Biochemist: The target is a PAS domain S-box protein from Cyanophyceae, possibly just one domain of it, and the binder is a 72-residue minibinder.

Target: MVQIKNAVKDLAEIERIFFARSRELILEQQKAFVWFQRQTQELEACLDAATEAIARFDADLRYLYVNPIAERVLGKTRADLLGKTVTETSSGSIGLSWEKYLRLTFATAQEQEIEFEFETQFGVRFYQAWLVPELVTNNKPMSVIVISRDLTGTKQLKRQHTQLLASQETYSSRS

Starting binder: DDDDDDDDDEAIEALQEMIRFLTEELKEVKKEIKEAAKSGDIRAIIALIKVYLIIKELLKILGKMLAELKSR

In silico complex, binder last:
Amino acid sequence: MVQIKNAVKDLAEIERIFFARSRELILEQQKAFVWFQRQTQELEACLDAATEAIARFDADLRYLYVNPIAERVLGKTRADLLGKTVTETSSGSIGLSWEKYLRLTFATAQEQEIEFEFETQFGVRFYQAWLVPELVTNNKPMSVIVISRDLTGTKQLKRQHTQLLASQETYSSRS
Amino acid sequence: DDDDDDDDDEAIEALQEMIRFLTEELKEVKKEIKEAAKSGDIRAIIALIKVYLIIKELLKILGKMLAELKSR
Repeated sequence: MVQIKNAVKDLAEIERIFFARSRELILEQQKAFVWFQRQTQELEACLDAATEAIARFDADLRYLYVNPIAERVLGKTRADLLGKTVTETSSGSIGLSWEKYLRLTFATAQEQEIEFEFETQFGVRFYQAWLVPELVTNNKPMSVIVISRDLTGTKQLKRQHTQLLASQETYSSRS
Repeated sequence: DDDDDDDDDEAIEALQEMIRFLTEELKEVKKEIKEAAKSGDIRAIIALIKVYLIIKELLKILGKMLAELKSR
């Protein structure tokens, strides 16, 4: 009886210590995230002036920020996007592709550079995007910033140039 | 005892000067981010955001050190 009461008391003390440490860790993580959010919010006015589409995501792949260009490209307002995931806001394979690249960037803490097509209110457009991890601690980013540049005009000029070269080769072979 | 107070005062003044310097650098970096954003210089935007956040973290650390020295 005494040995059982002592063992139960020891287990209760171990549980109390574990909960106290777990709570401290959670509070420290919450404080770090709140501080980080505050610092990055100071930059949003600067990013709103950008000529490229910019978005920022947390580790749960929820929108933390979108600039006006990104709103126009996505056809959705900042209010519609903030706090929602890429799969909640984008349907089908497009959302799954973005989830894949964002998860890769968070998992590796390494920049990713990709090209993609996207159906916009202006038709199909071609983009180059940079996925950049922000404020990496213990190889774990606090967020990922995505900057997307429209390449549609450039790709159309490249196709026209290739067609011109092919016409020149046909002309040269006649000679 | 007085020697300890003089050493703390010198450390406090050094920290305050570093905080002032980094605060002014932060304002300049922010202006550079805005210019890079307007010009579409993506590499500059990425690099300058990293610098901005590093300076912010340094200011947080220096602020803690200053508070600790003043509490002695």

Where do they meet?

Structural biologist: The binder's two helices lie against a helical stretch of the target, from W35 to A49, and neighbouring strands bearing W130, V132, I147 and R149. Target loops add T51, E52 and E111. All the structures and outcomes here are model predictions, with no experimental test behind them.

Biochemist: What does I42Y/K56R/K60V do to the starting binder?

Structural biologist: Predicted affinity is essentially unchanged, so the start remains the current lead. In the binder's second helix, Y42 hydrogen-bonds to target R149 but gives up target I147. R56 trades a salt bridge with target E42 for one with E134, and position 60 shifts from target W35 to F36. Gains and losses may cancel.

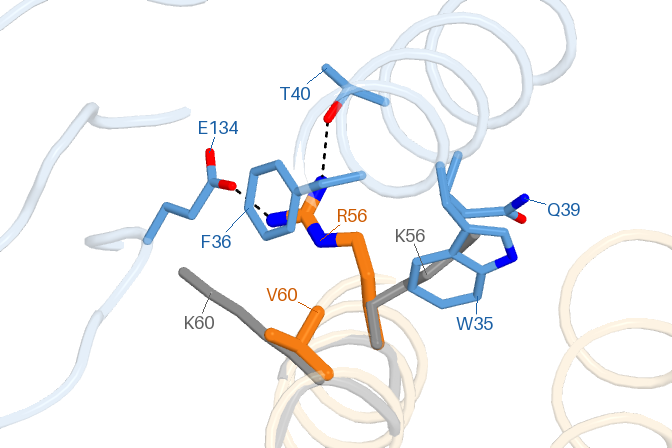
K56R and K60V near target W35, F36, Q39, T40 and E134, with old side chains gray, new ones orange and target residues blue. Dashes in these pictures mark polar contacts in a single prediction; some don't hold up in repeat predictions, and the text doesn't count them.

Biochemist: And K30R/K34G/I45V?

Structural biologist: That candidate is predicted to bind worse. In the first helix, R30 lacks the lysine's hydrogen bond to the backbone of target E42, and G34 hardly reaches target C46. In the second, V45 only grazes target L47 and I147, where isoleucine rested against I147. Thinner packing could be responsible, as could glycine's tendency to loosen helices.

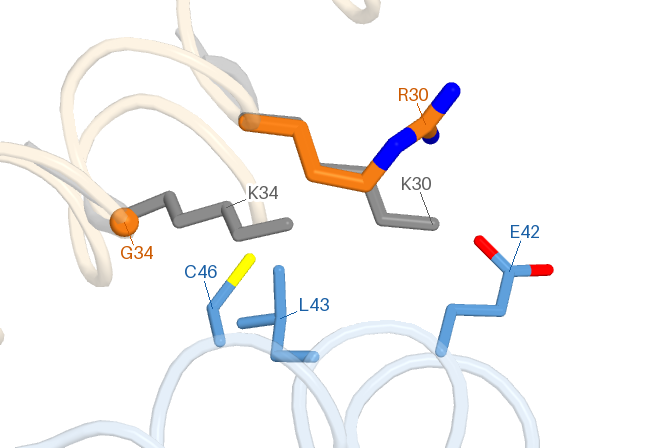
K30R and K34G beside target E42, L43 and C46.

Biochemist: How does Y52L/L53F/K60R fare?

Structural biologist: It is a far poorer predicted binder, with no reliable placement on the target. In the current lead, binder Y52 hydrogen-bonds to target E42 and covers L43, while binder L53 meets target F36 and T40, and binder K60 meets target W35. Losing the hydroxyl or crowding in a phenyl ring might hurt, but the changes cannot be separated.

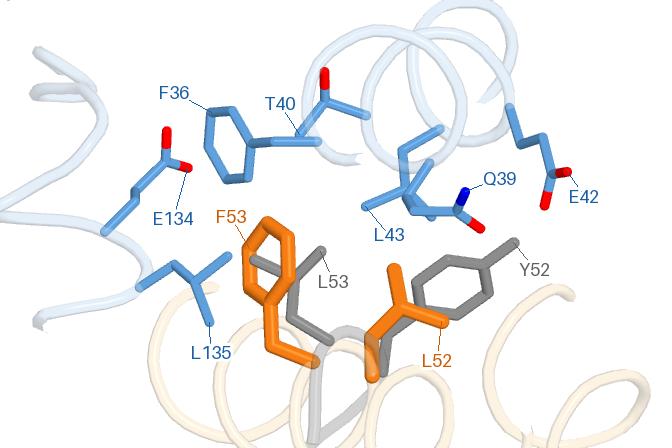
L53F and Y52L laid onto the earlier pose, near target F36, T40, E42 and L43.

Biochemist: What about K50L alone?

Structural biologist: Predicted affinity decreases sharply, and the binding arrangement becomes uncertain. Binder K50, in the second helix, forms a salt bridge with target E111. Leucine cannot balance that acidic group, so the charge pair probably matters a good deal.

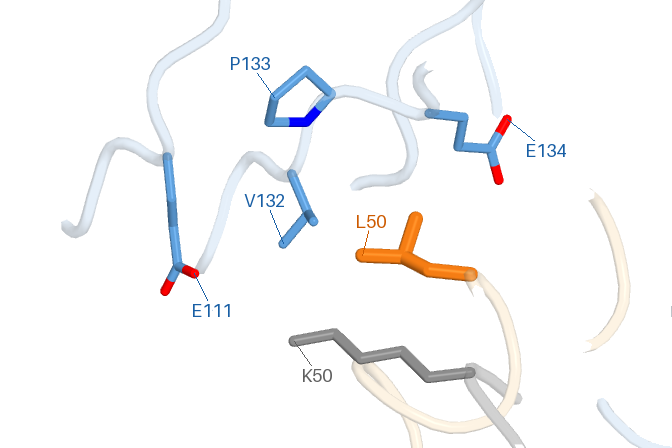
K50L near target E111, V132, P133 and E134.

Biochemist: What happens with I42V?

Structural biologist: It is predicted to boost binding, and this candidate becomes the current lead. At the beginning of the binder's second helix, valine still touches target E52, W130 and I147, though no longer R149. Being a carbon smaller, it may settle more easily against the strands, but the contacts alone don't explain the gain.

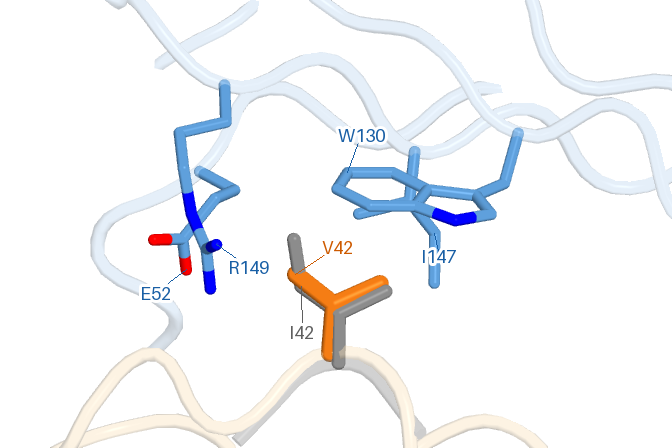
I42V among target E52, W130, I147 and R149.

Biochemist: And D41N/I49A/Y52W on that background?

Structural biologist: The candidate is predicted to bind much worse and finds no dependable pose. Binder D41, in the connecting loop, has no lasting target contact, but binder I49 and Y52 both lie against target L43. Alanine removes hydrophobic surface, while tryptophan adds bulk and drops the hydroxyl. Either could spoil the fit.

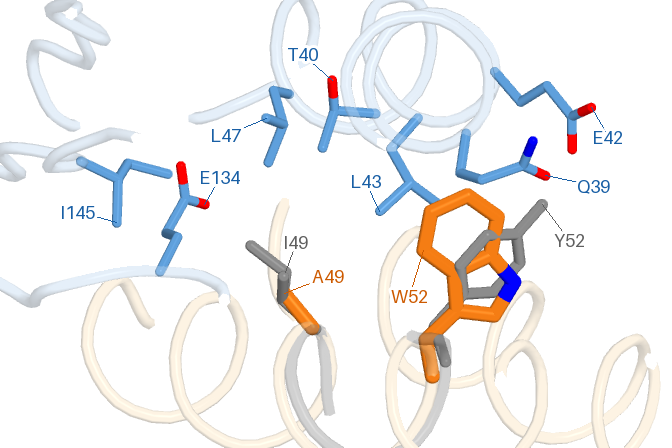
Y52W and I49A laid onto the earlier pose, near target E42, L43 and L47.

Biochemist: What does K30L do?

Structural biologist: Predicted affinity increases, so the change joins I42V in the current lead. The binder's lysine touches target C46 and hydrogen-bonds to the backbone of E42. Leucine forgoes that bond and nestles against target E42, L43 and C46, suggesting that this patch rewards nonpolar contact. Binder L26 also reaches target W35 and Q39, and binder V42 picks up target R149, although some second-helix contacts go, including binder Y52's bond to target E42.

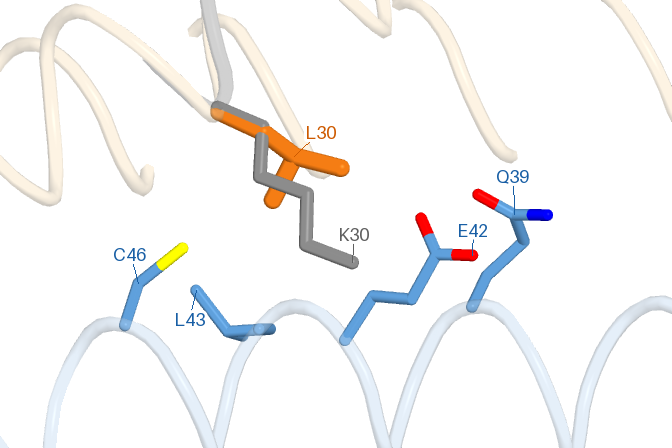
K30L against target Q39, E42, L43 and C46.

Biochemist: How about V42Y?

Structural biologist: This is a poorer predicted binder. Tyrosine again hydrogen-bonds to target R149 and loses I147. The backbone hydrogen bonds from binder A37 to target T51 and from binder G40 to target R149 also disappear. The ring may displace the binder's turn, a cost that the companion changes or different background could have masked in the earlier tyrosine candidate.

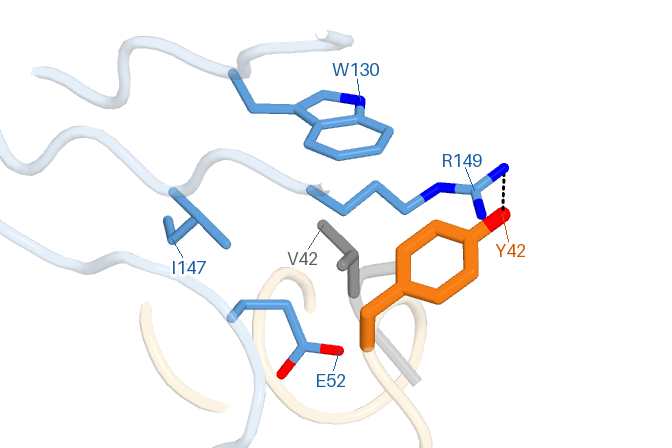
V42Y among target E52, W130, I147 and R149.

Biochemist: What comes of L30F/Y52V/E57Q?

Structural biologist: Predicted binding stays about level, and the current lead stands. Binder F30 keeps the leucine's partners and adds target Q39. Binder V52 loses the tyrosine's hold on target Q39 and L43, and binder Q57 leaves target V136. So tyrosine at 52 is dispensable here, perhaps because the larger residue at 30 compensates.

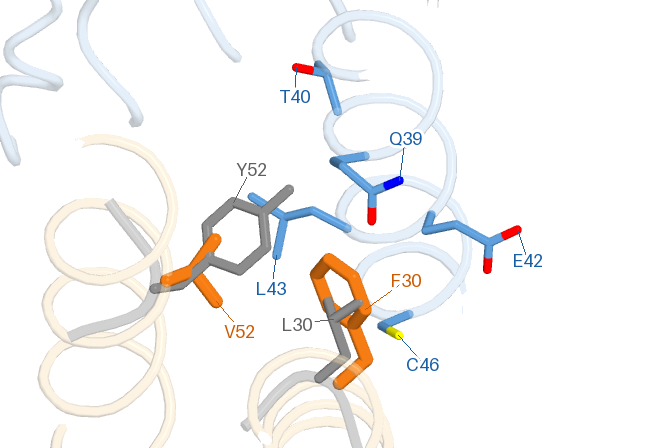
L30F and Y52V near target Q39, E42, L43 and C46.

Biochemist: And A37P/I46M/E57S?

Structural biologist: Together they are predicted to diminish binding greatly, leaving no trustworthy complex. Binder A37, late in the first helix, touches target A50 and shares a backbone hydrogen bond with T51. Proline lacks an amide hydrogen and distorts helices, making it a plausible culprit. But binder I46, against target W130, V132 and I147, also changes, as does binder E57, beside target V136.

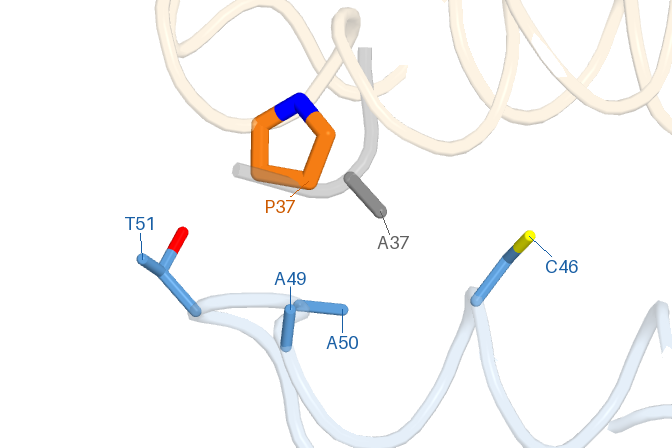
A37P beside target C46, A49, A50 and T51.

Biochemist: What is the result of T23A/K34R/L69T?

Structural biologist: It is a better predicted binder, and all three changes enter the current lead. Binder R34 rests against target C46 just as lysine does, and positions 23 and 69 have no steady target contact before or after. Binder Y52 gains a hydrogen bond to the backbone of target T40, and binder K56 also bonds to T40, while some contact with target W35 and Q39 is lost. The helices may seat differently, but no single change can take the credit.

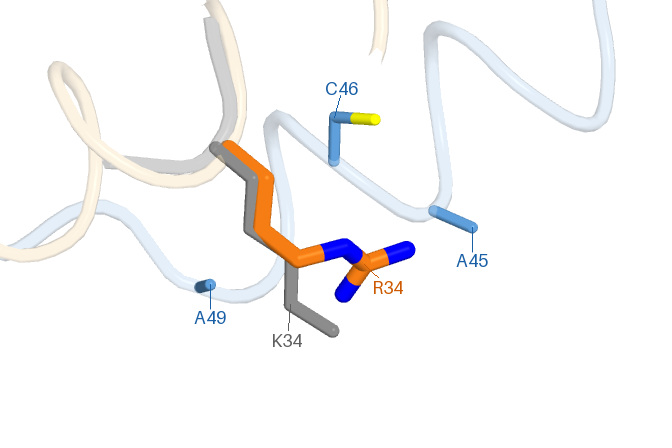
K34R near target A45, C46 and A49.

Biochemist: What about Q16E?

Structural biologist: It makes no real difference to predicted affinity and is not kept. Neither side chain at this first-helix position engages the target, so the added charge presumably faces solvent.

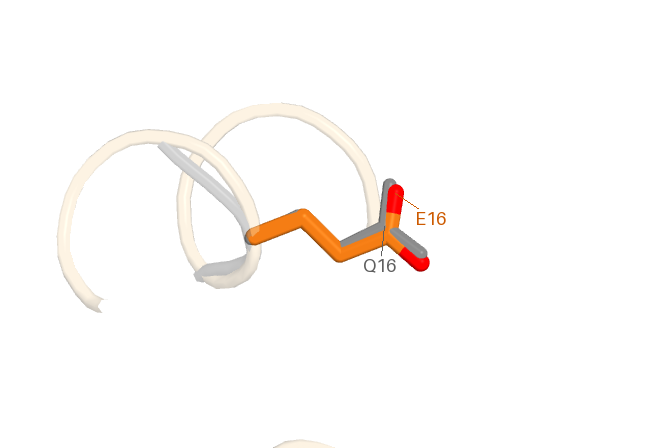
Q16E, with no target residue close enough to be drawn.

Biochemist: How does I33L/K60Q/A67F compare?

Structural biologist: It is predicted to bind about as well, so the current lead stays. Binder position 33 moves from target L43 to C46, position 60 stays with target F36, and F67 newly reaches target L25 and Q29. Binder A37 loses its backbone bond to target T51, which may offset the added surface.

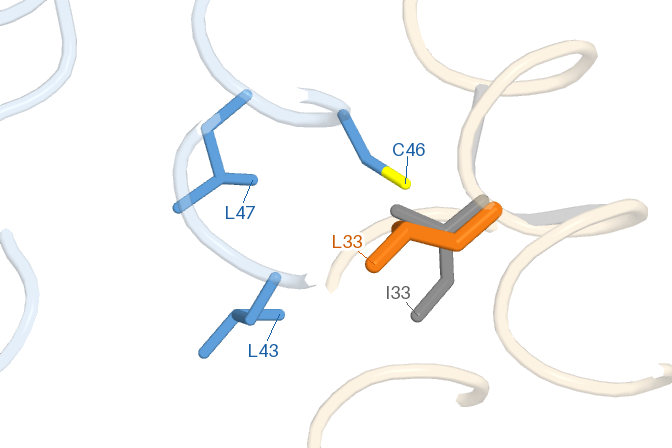
I33L near target L43, C46 and L47.

Biochemist: And the reversal, V42I?

Structural biologist: Predicted affinity holds roughly steady, and valine is retained. Both side chains on the binder meet target E52, W130, I147 and R149. Valine's earlier advantage therefore seems to depend on the rest of the design.

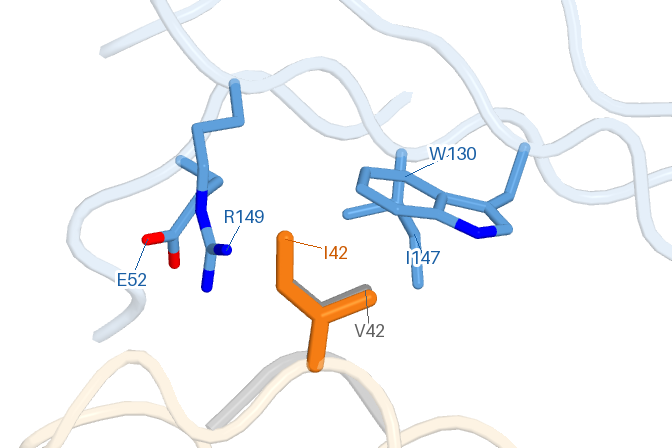
V42I among target E52, W130, I147 and R149.

Biochemist: What does I46V do?

Structural biologist: Predicted affinity decreases. The binder's isoleucine spans target W130, V132 and I147, whereas valine reaches only W130. Binder I49 picks up target L47, I145 and I147, but binder V42 loses target I147, and the backbone bonds to target T51 and R149 vanish. The shorter side chain probably underfills this hydrophobic patch and lets the binder shift.

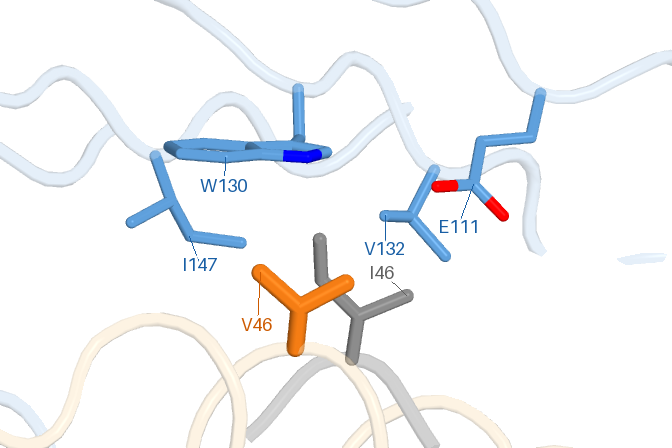
I46V near target E111, W130, V132 and I147.

Biochemist: And I33W/G40D/Y52I?

Structural biologist: That is a much poorer predicted binder, with no convincing docked position. Binder I33 and Y52 both contact target L43, and the backbone of binder G40 hydrogen-bonds to target R149. Tryptophan could crowd the target helix, aspartate could strain a turn suited to glycine, and isoleucine cannot make the tyrosine's bonds to the backbone of target Q39 and T40. Which matters most is unresolved.

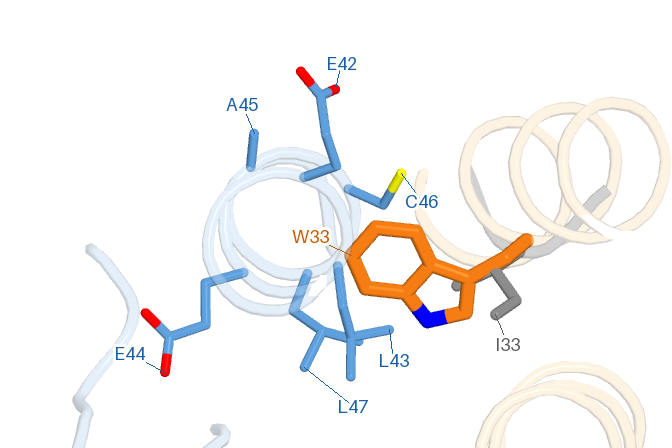
I33W laid onto the earlier pose, near target E42, L43, C46 and L47.

Biochemist: Which design comes out best overall?

Structural biologist: The one carrying T23A/K30L/K34R/I42V/L69T. It is predicted to bind far better than the start, and its modelled interface is confident.

Final binder: DDDDDDDDDEAIEALQEMIRFLAEELKEVLKEIREAAKSGDVRAIIALIKVYLIIKELLKILGKMLAETKSR

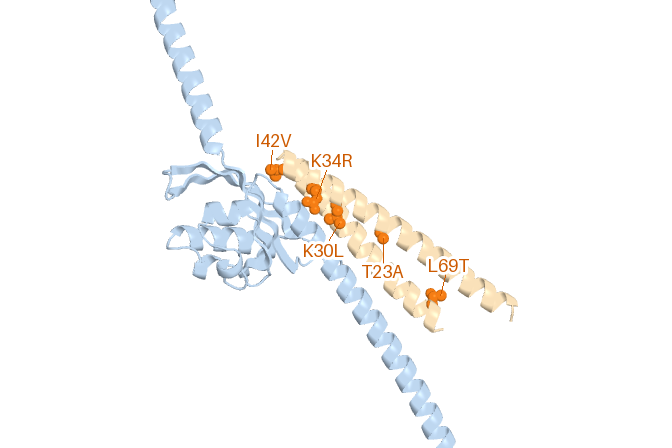
The final complex, with the target pale blue, the binder pale orange and side chains that differ from the start as orange spheres.

Biochemist: So what does this target want from a binder?

Structural biologist: Along the target helix, the predictions favor a hydrophobic side chain at binder position 30, with leucine covering target L43 and C46, supported by binder I33 and R34. Against the target strands, they favor a compact branched residue at binder 42, valine or isoleucine, and the full reach of isoleucine at 46. They also favor lysine at binder 50, opposite target E111.

The best design keeps binder A37 and G40, whose backbones bond to target T51 and R149. Its Y52 and K56 hydrogen-bond around target T40, and its L59 and K60 meet target F36, though positions 52, 56 and 60 tolerate substitution in some combinations.

The clearest things to avoid are leucine in place of binder K50, tyrosine at 42 and valine at 46. Glycine at 34, proline at 37, aspartate at 40, alanine at 49 and tryptophan at 33 or 52 also warrant caution, but each appears only alongside other changes in poorer predicted binders.